Reshaping an antibody against a bacterial DUF2249 protein

We start with an antibody Fv, a paired heavy and light variable domain, modelled against a bacterial DUF2249 domain-containing protein.

The target sequence, which may be one domain of that protein: MNQQTFRANIDVRSIRPQERHPLIFRTFYELEPGEALLLTNDHDPKPLYYQFQQEQGENFNWQYLEEGPEIWQVQISKLG

The starting antibody: VH: QVQLVQSGGGVVQPGRSLKLSCLASGYDFAYYAMNWVKQRPGRGLEWIGRIIVGNGNTHYNQDFKDRFTISRDKSKNTLYLQMNSLRPEDTAVYYCARIYLLALADWGQGTLVTVSS VL: DIQMTQSPSTLSASVGDRVTITCKASENILFLLSWYQQKPGKAPKLLIYGASNLQTGVPSRFSGSGSGTDFTLTISSLQPDDFATYYCGQLRELPYTFGQGTKVEVK

Folding the sequences together gives this model.
């Protein structure tokens, strides 16, 4: 019925590059299983997908909600 | 800044067990994965496995999964490698390492394990 | 498992030389390749991540290129500090794997 409410919205366009990775992974750590964060970017954040695979294994789900060309949005959900 | 300080190595007889430690500081230990890497004398690097520090899930290179166990203690910022049924071919330097920004960016100083009669 | 093959295994060079080391992956690893330097008795040190990005504090004479299966590490003008063994490593999929190493030694 209703879409899951996001526990956090991270717009990386407004975040200094060196602060992005720590903020995103702290936010993910603080999620409860079943919760998600929304990530917004001005390009495909595919490098971050591989960072999640390397740092979180299978414990996340990655779903594009908007695929550009100007706005990209990804739902990143914590599974366990 | 980021520091990975290793301990727990030594000389042991075949068939015995040994537990290596890696103390992490300078970053939020629980947010990331930690890895163990083996290097035999005069040989290249071999990935042993990793632990997702936050939830404790592990993944192993199949060559090690039966005898080696990776664990951690979040409250002590410490990563462990339990090595059982040690063999002479386990003689190596063992590194703990952190992945950051798509690479093994931070490495411990290495711990020598010698398995010899 | 993805095999990583480095060439050459050993390279003799002089200070000032341009040094090129190649790394081939048995499968497409996209840009998920990194280069490491290791000196005797020391831990590996990250040089290049994501195929071409220079790690902080690494001299600009080091550079990386390539994608897919074919990658190159270049040292534009070899310095005395650069005599070491170099490894490539892939982080595309488990198990993570490394090349066998390239030893750069004094000619």
């Amino acid at each position: 019925m209703n879409q899951q409410t996001f526990r956090a919205n991270i717009d990386v366009r407004s975040i200094r590059p060196q602060e992005r990775h720590p903020l995103i992974f702290r936010t993910f750590y603080e999620l409860e299983p079943g919760e998600a964060l929304l990530l917004t970017n001005d390009h495909d954040p595919k490098p971050l997908y591989y960072q999640f695979q390397q740092e979180q294994g299978e414990n996340f789900n990655w779903q594009y909600l908007e695929e550009g060309p100007e706005i990209w949005q990804v739902q990143i959900s914590k599974l366990g | 800044q980021v520091q990975l300080v290793q301990s727990g190595g030594g000389v042991v007889q075949p068939g015995r067990s040994l537990k290596l430690s890696c103390l992490a500081s300078g970053y939020d230990f629980a947010y990331y994965a930690m890895n163990w890497v083996k290097q035999r004398p005069g040989r290249g690097l071999e990935w042993i496995g990793r632990i997702i520090v936050g939830n404790g899930n592990t993944h192993y290179n199949q060559d090690f999964k039966d005898r080696f166990t990776i664990s951690r203690d979040k409250s002590k910022n410490t990563l462990y490698l339990q090595m059982n049924s040690l063999r002479p071919e386990d003689t190596a330097v063992y590194y703990c390492a952190r992945i950051y920004l798509l690479a093994l960016a931070d490495w411990g100083q290495g711990t020598l394990v010698t398995v010899s009669s | 498992d993805i095999q990583m093959t480095q060439s050459p295994s050993t390279l003799s060079a002089s200070v000032g030389d341009r040094v090129t080391i190649t790394c081939k992956a048995s499968e497409n690893i996209l840009f998920l390749l990194s280069w490491y330097q290791q000196k005797p008795g020391k831990a590996p040190k990250l040089l290049i991540y994501g195929a071409s990005n220079l790690q902080t504090g690494v001299p600009s004479r080091f550079s990386g290129s390539g994608s897919g299966t074919d990658f190159t590490l270049t040292i534009s003008s070899l310095q005395p500090d650069d005599f070491a063994t170099y490894y490539c490593g892939q982080l595309r999929e488990l198990p993570y794997t490394f090349g066998q190493g390239t030893k750069v030694e004094v000619k």

Numbering runs sequentially along each chain, rather than by an antibody scheme. Antibody residues are marked heavy or light, and all others belong to the target.

The antibody sits across two helical stretches and an adjoining loop. Heavy CDR1 lies against target H21, F25, R26 and Y29, and reaches E55 and Q56. In heavy CDR2, heavy R50 hydrogen-bonds to the backbone of target Q53 and Q54, while heavy I52 and heavy H59 meet Q56 and E58. Heavy CDR3 spans target H21, Y50, Q51 and Q54. Light CDR1 gathers around target Y50, and light CDR3 meets Q54.

Every structure here, and every gain, loss or tie, is a computational estimate rather than a measurement. Each mutant is built on the best design so far, which we call the template, and is compared with it.

1. We begin with heavy Y32->F + heavy Y100->L + light L32->D + light Y96->N. Both heavy tyrosines rest against target H21, and heavy Y32 also against F25. Light L32 lies on target Y50, and light Y96 grazes Q54. This mutant is predicted to bind far worse. It has no reliable pose, so we cannot read new contacts. Putting a charge against the Y50 ring may be costly, but the replacements cannot be judged separately.

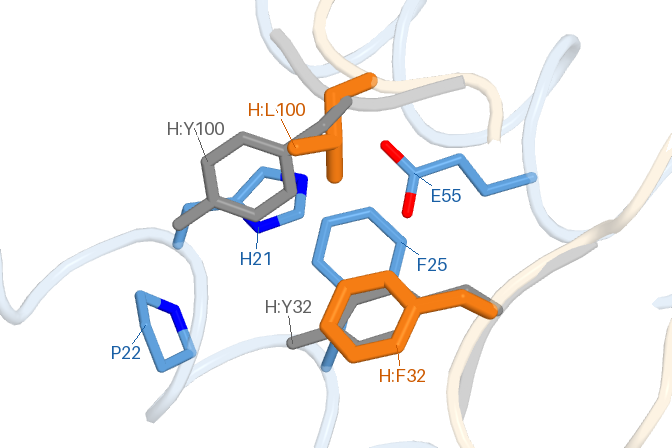
Heavy Y32->F and heavy Y100->L laid onto the template's pose near target H21, P22, F25 and E55, with old side chains gray, new ones orange and target residues blue. Here and below, any dashes link polar atoms that lie close in one sampled model; the text counts only contacts that most of the models share.

2. Next is heavy G54->Y, at a CDR2 glycine that only brushes target Y29. The modelled interaction gets much weaker. The tyrosine does reach target Y29 and K78, but heavy Y32 loses its contact with F25. Perhaps the ring shifts the fit, or the loop needs backbone angles that glycine adopts most easily. Added contact need not mean a better interface.

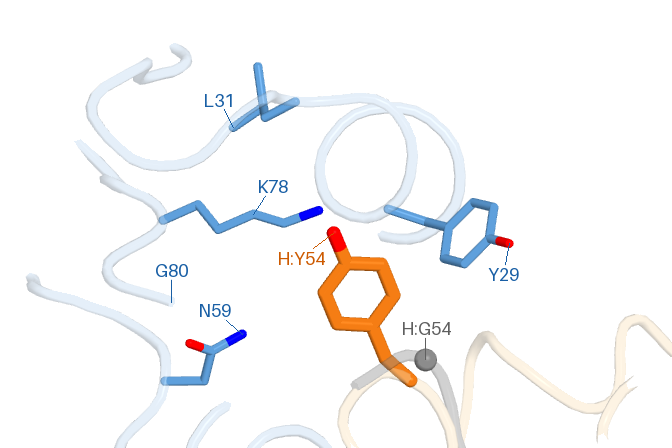
Heavy G54->Y with target Y29, N59 and K78.

3. Now take heavy A33->H + heavy I52->Y + heavy L101->S + light L91->S. In that order, the old residues touch target E55, Q56, H21 and Q54, and light L91 also makes a backbone hydrogen bond to Q54. Predicted binding falls sharply, and no dependable pose emerges. The larger rings may crowd target E55 and Q56, though no single replacement can be blamed.

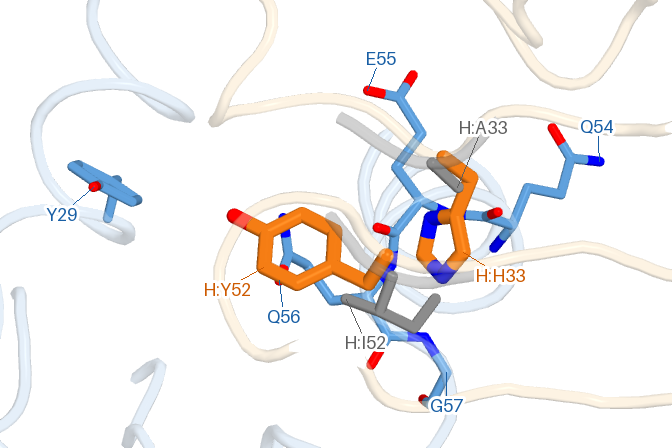
Heavy A33->H and heavy I52->Y laid onto the template's pose beside target Q54, E55 and Q56.

4. Heavy N55->I + heavy N57->S changes a pair of CDR2 asparagines. The first skims target N59 and G80, and the second has no lasting contact. The mutant is predicted to bind better. The isoleucine settles against target N59, while the serine stays clear of the target. A branched nonpolar side chain may cover this edge more snugly, although the serine could also help by shaping the loop. Both replacements enter the template.

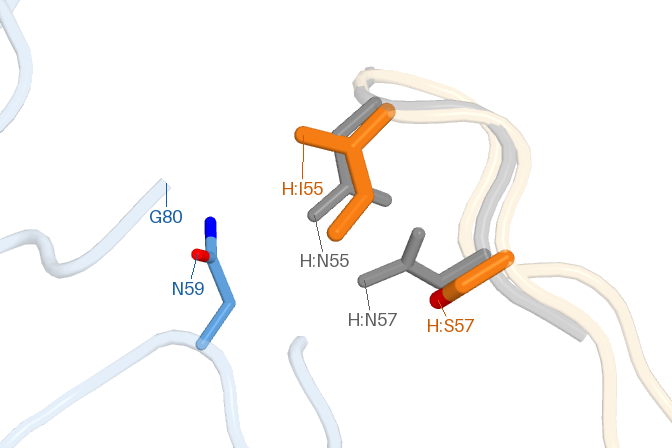
Heavy N55->I and heavy N57->S near target N59 and G80.

5. Here we have heavy A33->K + heavy G54->F + heavy H59->K + light L30->F. In the current template, heavy A33 nestles against target E55 and hydrogen-bonds to it through the backbone. Heavy G54 and heavy H59 just reach target Y29 and E58, and light L30 rests on Y50. The modelled interaction is far weaker, with no trustworthy pose. Lysines near glutamates look attractive on paper, but a salt bridge needs room, and this mutant again enlarges both heavy A33 and heavy G54.

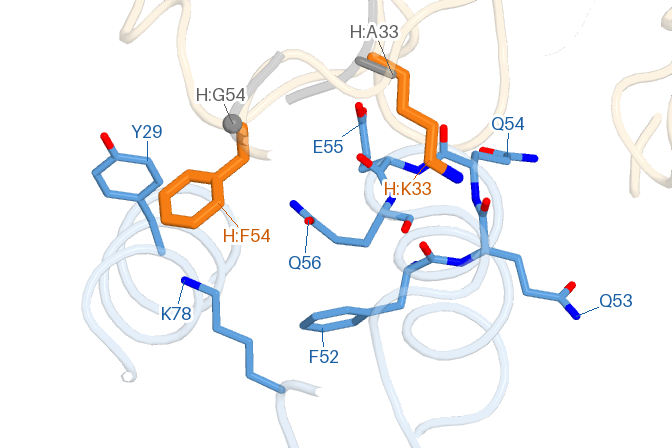
Heavy A33->K and heavy G54->F laid onto the template's pose near target Y29, E55 and Q56.

6. Consider light L30->R + light Y96->L. The leucine lies against target Y50, and the tyrosine lightly touches Q54. This pair is predicted to bind much worse. The arginine trades packing for a hydrogen bond to target Y50, and light L96 makes no regular contact. Either the trade is poor or light Y96 gives structural support, since this position commonly sits where the heavy and light domains meet.

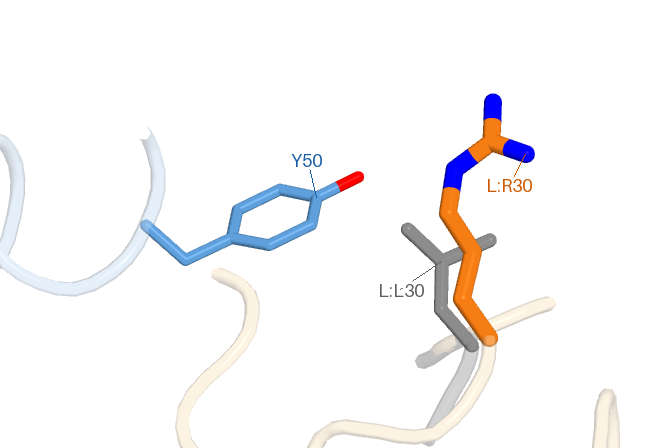
Light L30->R beside target Y50.

7. Light L32->G removes a side chain that leans on target Y50. The modelled interaction weakens greatly, and the complex can no longer be placed with confidence. Because this replacement comes alone, we can say that the prediction depends on this leucine. It probably both covers the tyrosine ring and steadies its own loop.

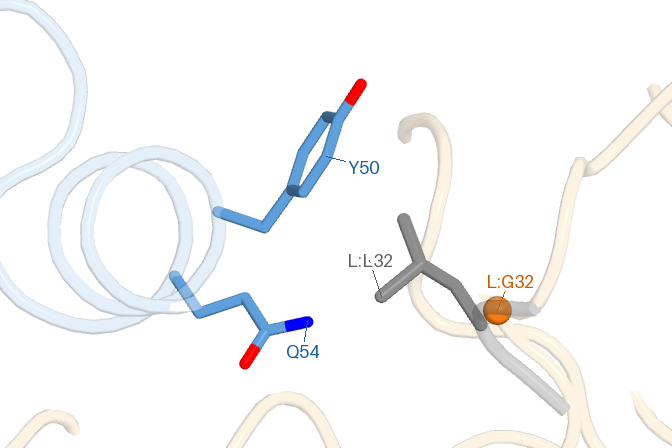
Light L32->G laid onto the template's pose near target Y50 and Q54.

8. We turn to heavy Y31->N + heavy A33->V + light L91->Y + light Y96->V. Heavy Y31 lies across target R26 and Y29, with a backbone hydrogen bond to Q56. Heavy A33 packs and bonds at target E55, light L91 does the same at Q54, and light Y96 brushes Q54. The result is predicted to bind far worse, again without a credible pose. Losing the broad ring of heavy Y31 or crowding target E55 could each contribute.

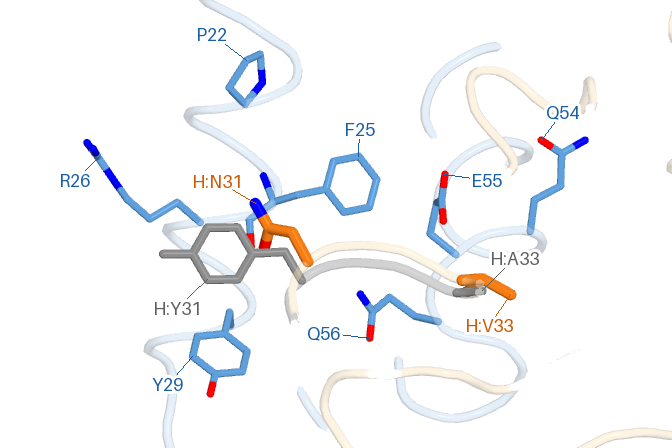
Heavy Y31->N and heavy A33->V laid onto the template's pose near target R26, Y29, E55 and Q56.

9. Light L32->P returns to the leucine on target Y50. Predicted binding is much weaker. The proline still touches Y50, and light R92 now joins it there, so the contacts alone do not explain the loss. Proline is shorter and restricts the backbone. Taken with the glycine, this suggests that the site needs leucine's reach and the loop shape that goes with it.

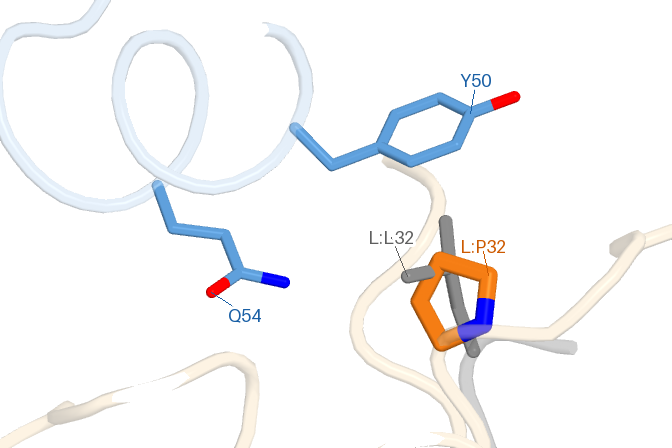
Light L32->P near target Y50 and Q54.

10. The next mutant is heavy D28->P + heavy L101->S + heavy A103->G + light R92->K. Of these, only heavy L101 has a consistent contact, against target H21. The modelled interaction gets stronger. Heavy S101 makes a backbone hydrogen bond to target E55, and heavy A33 now bonds to E55 backbone to backbone. Light K92 grazes target Q53, while the proline and glycine stay off the target. The loops may be settling more closely around E55. The same serine appeared in mutant 3, however, so the credit belongs to the group, and all of it is carried forward.

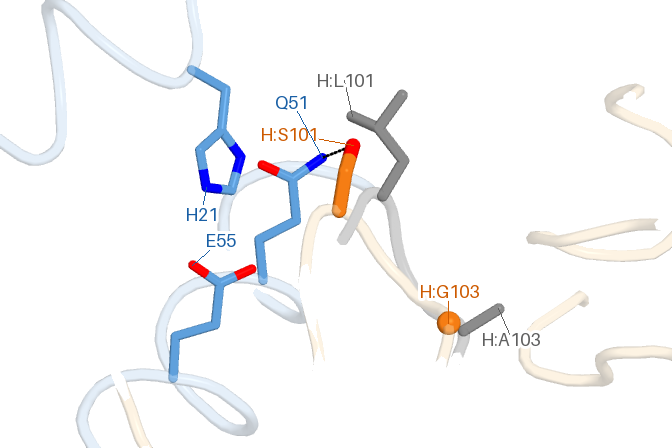
Heavy L101->S and heavy A103->G near target H21, Q51 and E55.

11. Light L91->F alters a residue that both presses against target Q54 and bonds to it through the backbone. With this one replacement, the antibody is predicted to bind better. The hydrogen bond stays, but the phenylalanine shows no steady packing on Q54, so the contacts leave the gain unexplained. The ring may brace the neighbouring loops from within the antibody. It joins the template.

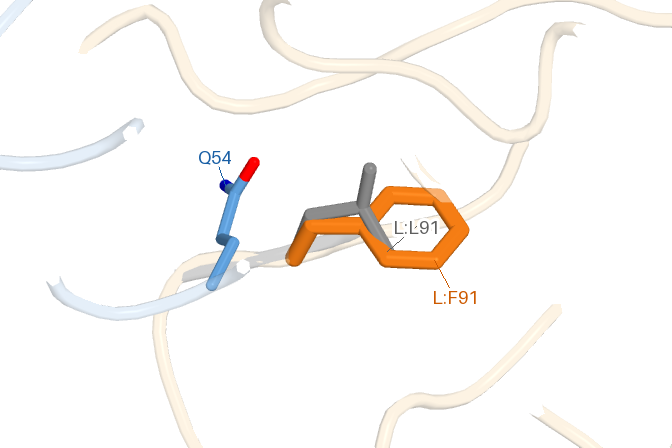
Light L91->F beside target Q54.

12. Now comes heavy Y32->L + heavy L104->F. The tyrosine rests on target F25, and the leucine has no regular target contact. The modelled interaction becomes far weaker. Yet heavy L32 touches target H21, F25 and E55, and heavy S57 gains a hydrogen bond to E58. These contacts do not account for the drop. Heavy F104, still off the target, may disturb the base of CDR3, but it is not tested alone.

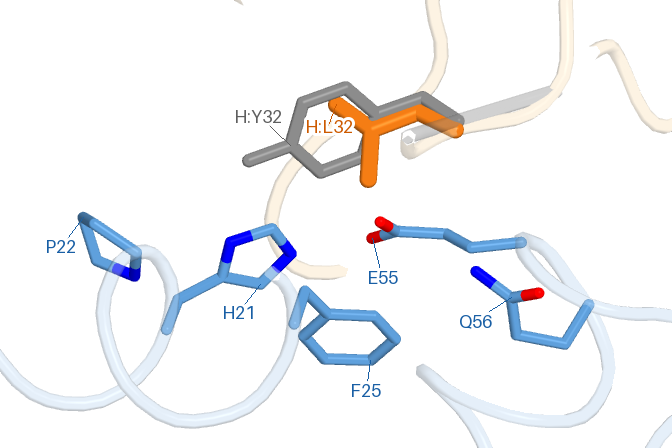
Heavy Y32->L among target H21, F25 and E55.

13. Light L30->K puts a charged residue where leucine meets target Y50. Predicted binding is essentially unchanged, and the template stays. The lysine also lies against Y50, plausibly using its hydrocarbon stem while its charge remains in water. So a positive charge here is unlikely, by itself, to explain mutant 6.

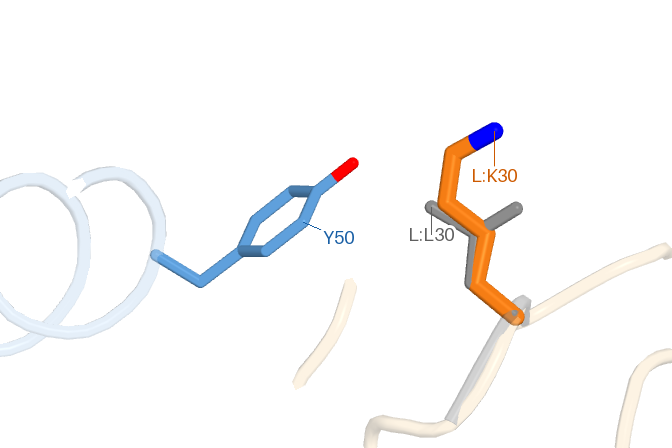
Light L30->K beside target Y50.

14. In heavy I52->T + heavy L102->S, the isoleucine starts against target Q56 and G57, and the leucine against Y50 and Q51. The mutant is predicted to bind far worse. The threonine hydrogen-bonds to target E58 and its backbone, and the serine to Q54. Heavy R50 gains a salt bridge to E58, heavy I55 also touches E58, and heavy P28 reaches Y29. Meanwhile, heavy A30, heavy Y31 and heavy Y32 lose target Y29, R26 and F25, respectively. The antibody seems to shift, gaining polar bonds that do not repay the lost packing.

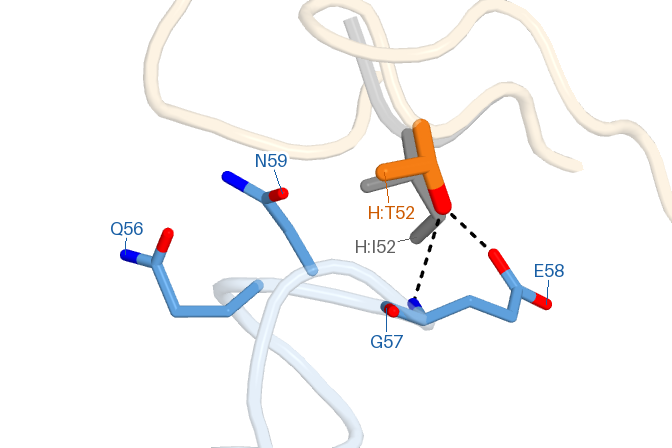
Heavy I52->T near target Q56, G57 and E58, with the template laid onto the new pose.

15. Heavy R50->K + heavy S101->W changes two hydrogen-bonding positions. The arginine holds the backbone of target Q53 and Q54, and the serine has its backbone bond to E55. We see a large drop in predicted binding. Lysine keeps only the Q54 bond, and tryptophan leans on H21 without the E55 bond. Heavy Y32 picks up target E55, but heavy I52 loses G57. Arginine's forked tip can span neighbouring carbonyls more readily than lysine's amine, which may explain part of the loss.

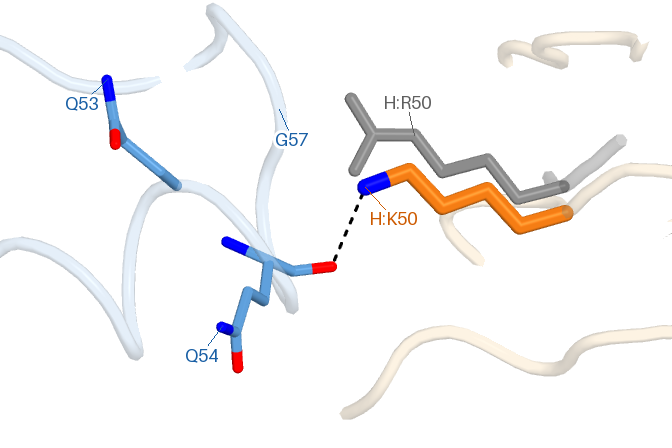
Heavy R50->K near target Q53, Q54 and G57.

16. Heavy L102->R replaces the leucine seated against target Y50 and Q51. The modelled interaction gets much weaker. The arginine finds no stable partner on the target, and a new contact between heavy Y32 and E55 does not compensate. Together with the serine in mutant 14, this suggests a site that favors compact nonpolar bulk.

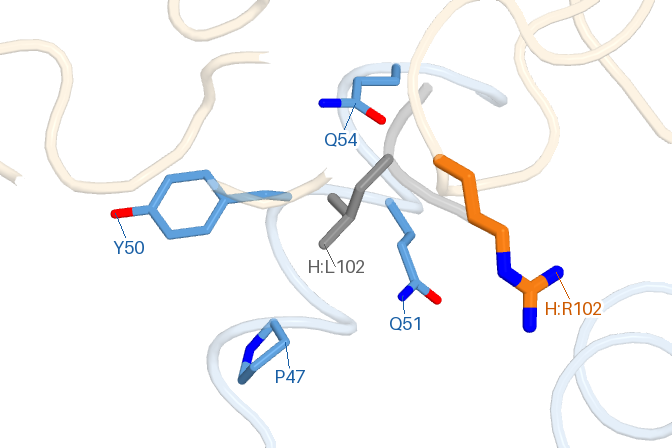
Heavy L102->R near target P47, Y50, Q51 and Q54.

17. Heavy Y32->S takes away the ring that touches target F25. This mutant is predicted to bind about as well as the template, which we keep. The serine only skims target E55. The F25 contact therefore appears dispensable here, and its loss is unlikely to be the main trouble in mutants 2 and 14.

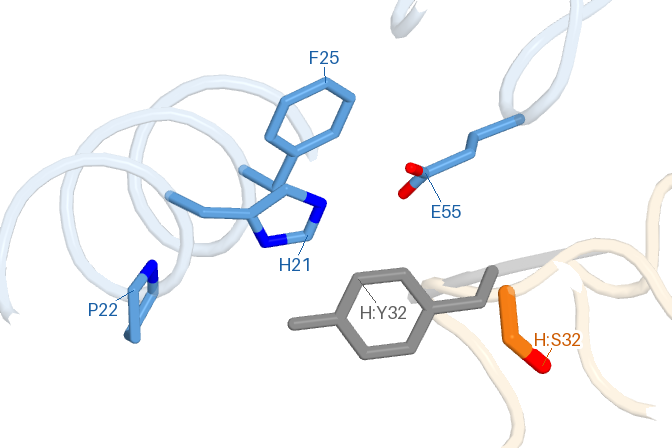
Heavy Y32->S near target H21, F25 and E55.

18. Take heavy Y32->L + heavy I99->F + light F91->E + light Y96->F. Heavy Y32 touches target F25. The others meet Q54, heavy I99 by packing, light F91 by a backbone hydrogen bond and light Y96 only faintly. The combination is predicted to bind far worse. Heavy L32 contacts target E55, heavy F99 both Q54 and E55, and light F96 Q54, while light E91 keeps the backbone bond. Heavy S57 bonds to target E58, and heavy R50 swaps its Q53 backbone bond for another to Q54. Crowding around Q54 or a partly buried glutamate could be responsible.

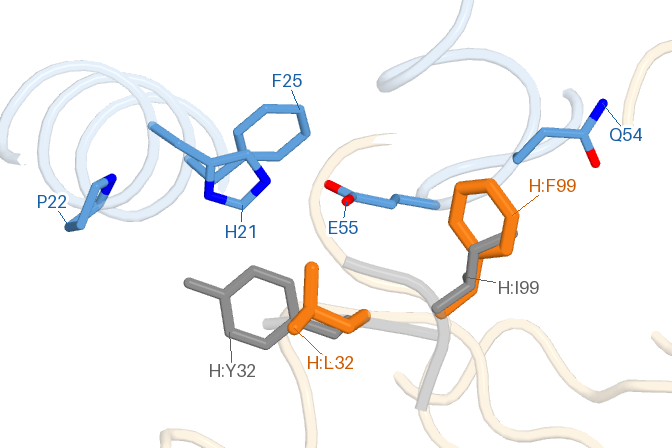
Heavy Y32->L and heavy I99->F near target F25, Q54 and E55.

The best design overall is mutant 11. It carries heavy D28->P + heavy N55->I + heavy N57->S + heavy L101->S + heavy A103->G + light L91->F + light R92->K. It is predicted to bind far better than the starting antibody, and its interface is modelled with confidence.

Its sequence: VH: QVQLVQSGGGVVQPGRSLKLSCLASGYPFAYYAMNWVKQRPGRGLEWIGRIIVGIGSTHYNQDFKDRFTISRDKSKNTLYLQMNSLRPEDTAVYYCARIYSLGLADWGQGTLVTVSS VL: DIQMTQSPSTLSASVGDRVTITCKASENILFLLSWYQQKPGKAPKLLIYGASNLQTGVPSRFSGSGSGTDFTLTISSLQPDDFATYYCGQFKELPYTFGQGTKVEVK

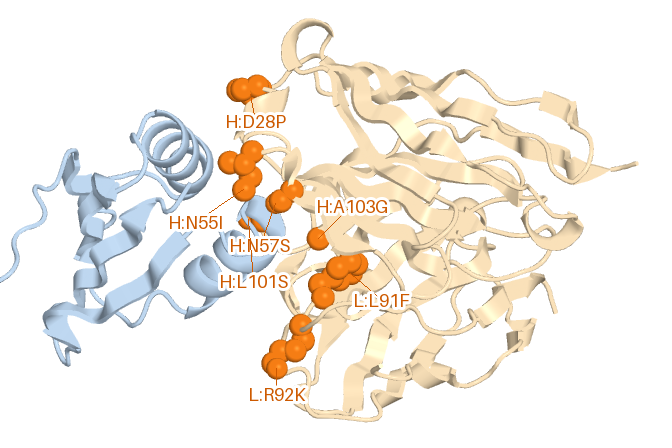
The whole final complex, with the target pale blue, the antibody pale orange and the side chains that differ from the start as orange spheres.

So what does this target want? The predictions favor nonpolar cover for target Y50, from light L32 and heavy L102, alongside light F31. The clearest warnings are against glycine or proline at light 32 and arginine at heavy 102. Light 30 is more forgiving, accepting leucine or lysine.

Along target Q53 to Q56, the predictions favor hydrogen bonds involving the backbone. Heavy R50 holds Q53 and Q54, light F91 bonds to Q54, heavy A33 and heavy S101 to E55, and heavy Y31 to Q56. Phenylalanine is preferred to leucine at light 91. Small residues at heavy 33 and heavy 101, isoleucines at heavy 52 and heavy 55, and the ring of heavy Y31 over target R26 and Y29 all belong to the favored design, though none is tested alone. The ring at heavy 32 appears optional.

Finally, the predictions argue against bulk at heavy G54, and for caution at light Y96, which is altered only in combinations that fare much worse. They also caution against giving up established packing for new polar bonds, or judging a design by how much of the target it touches.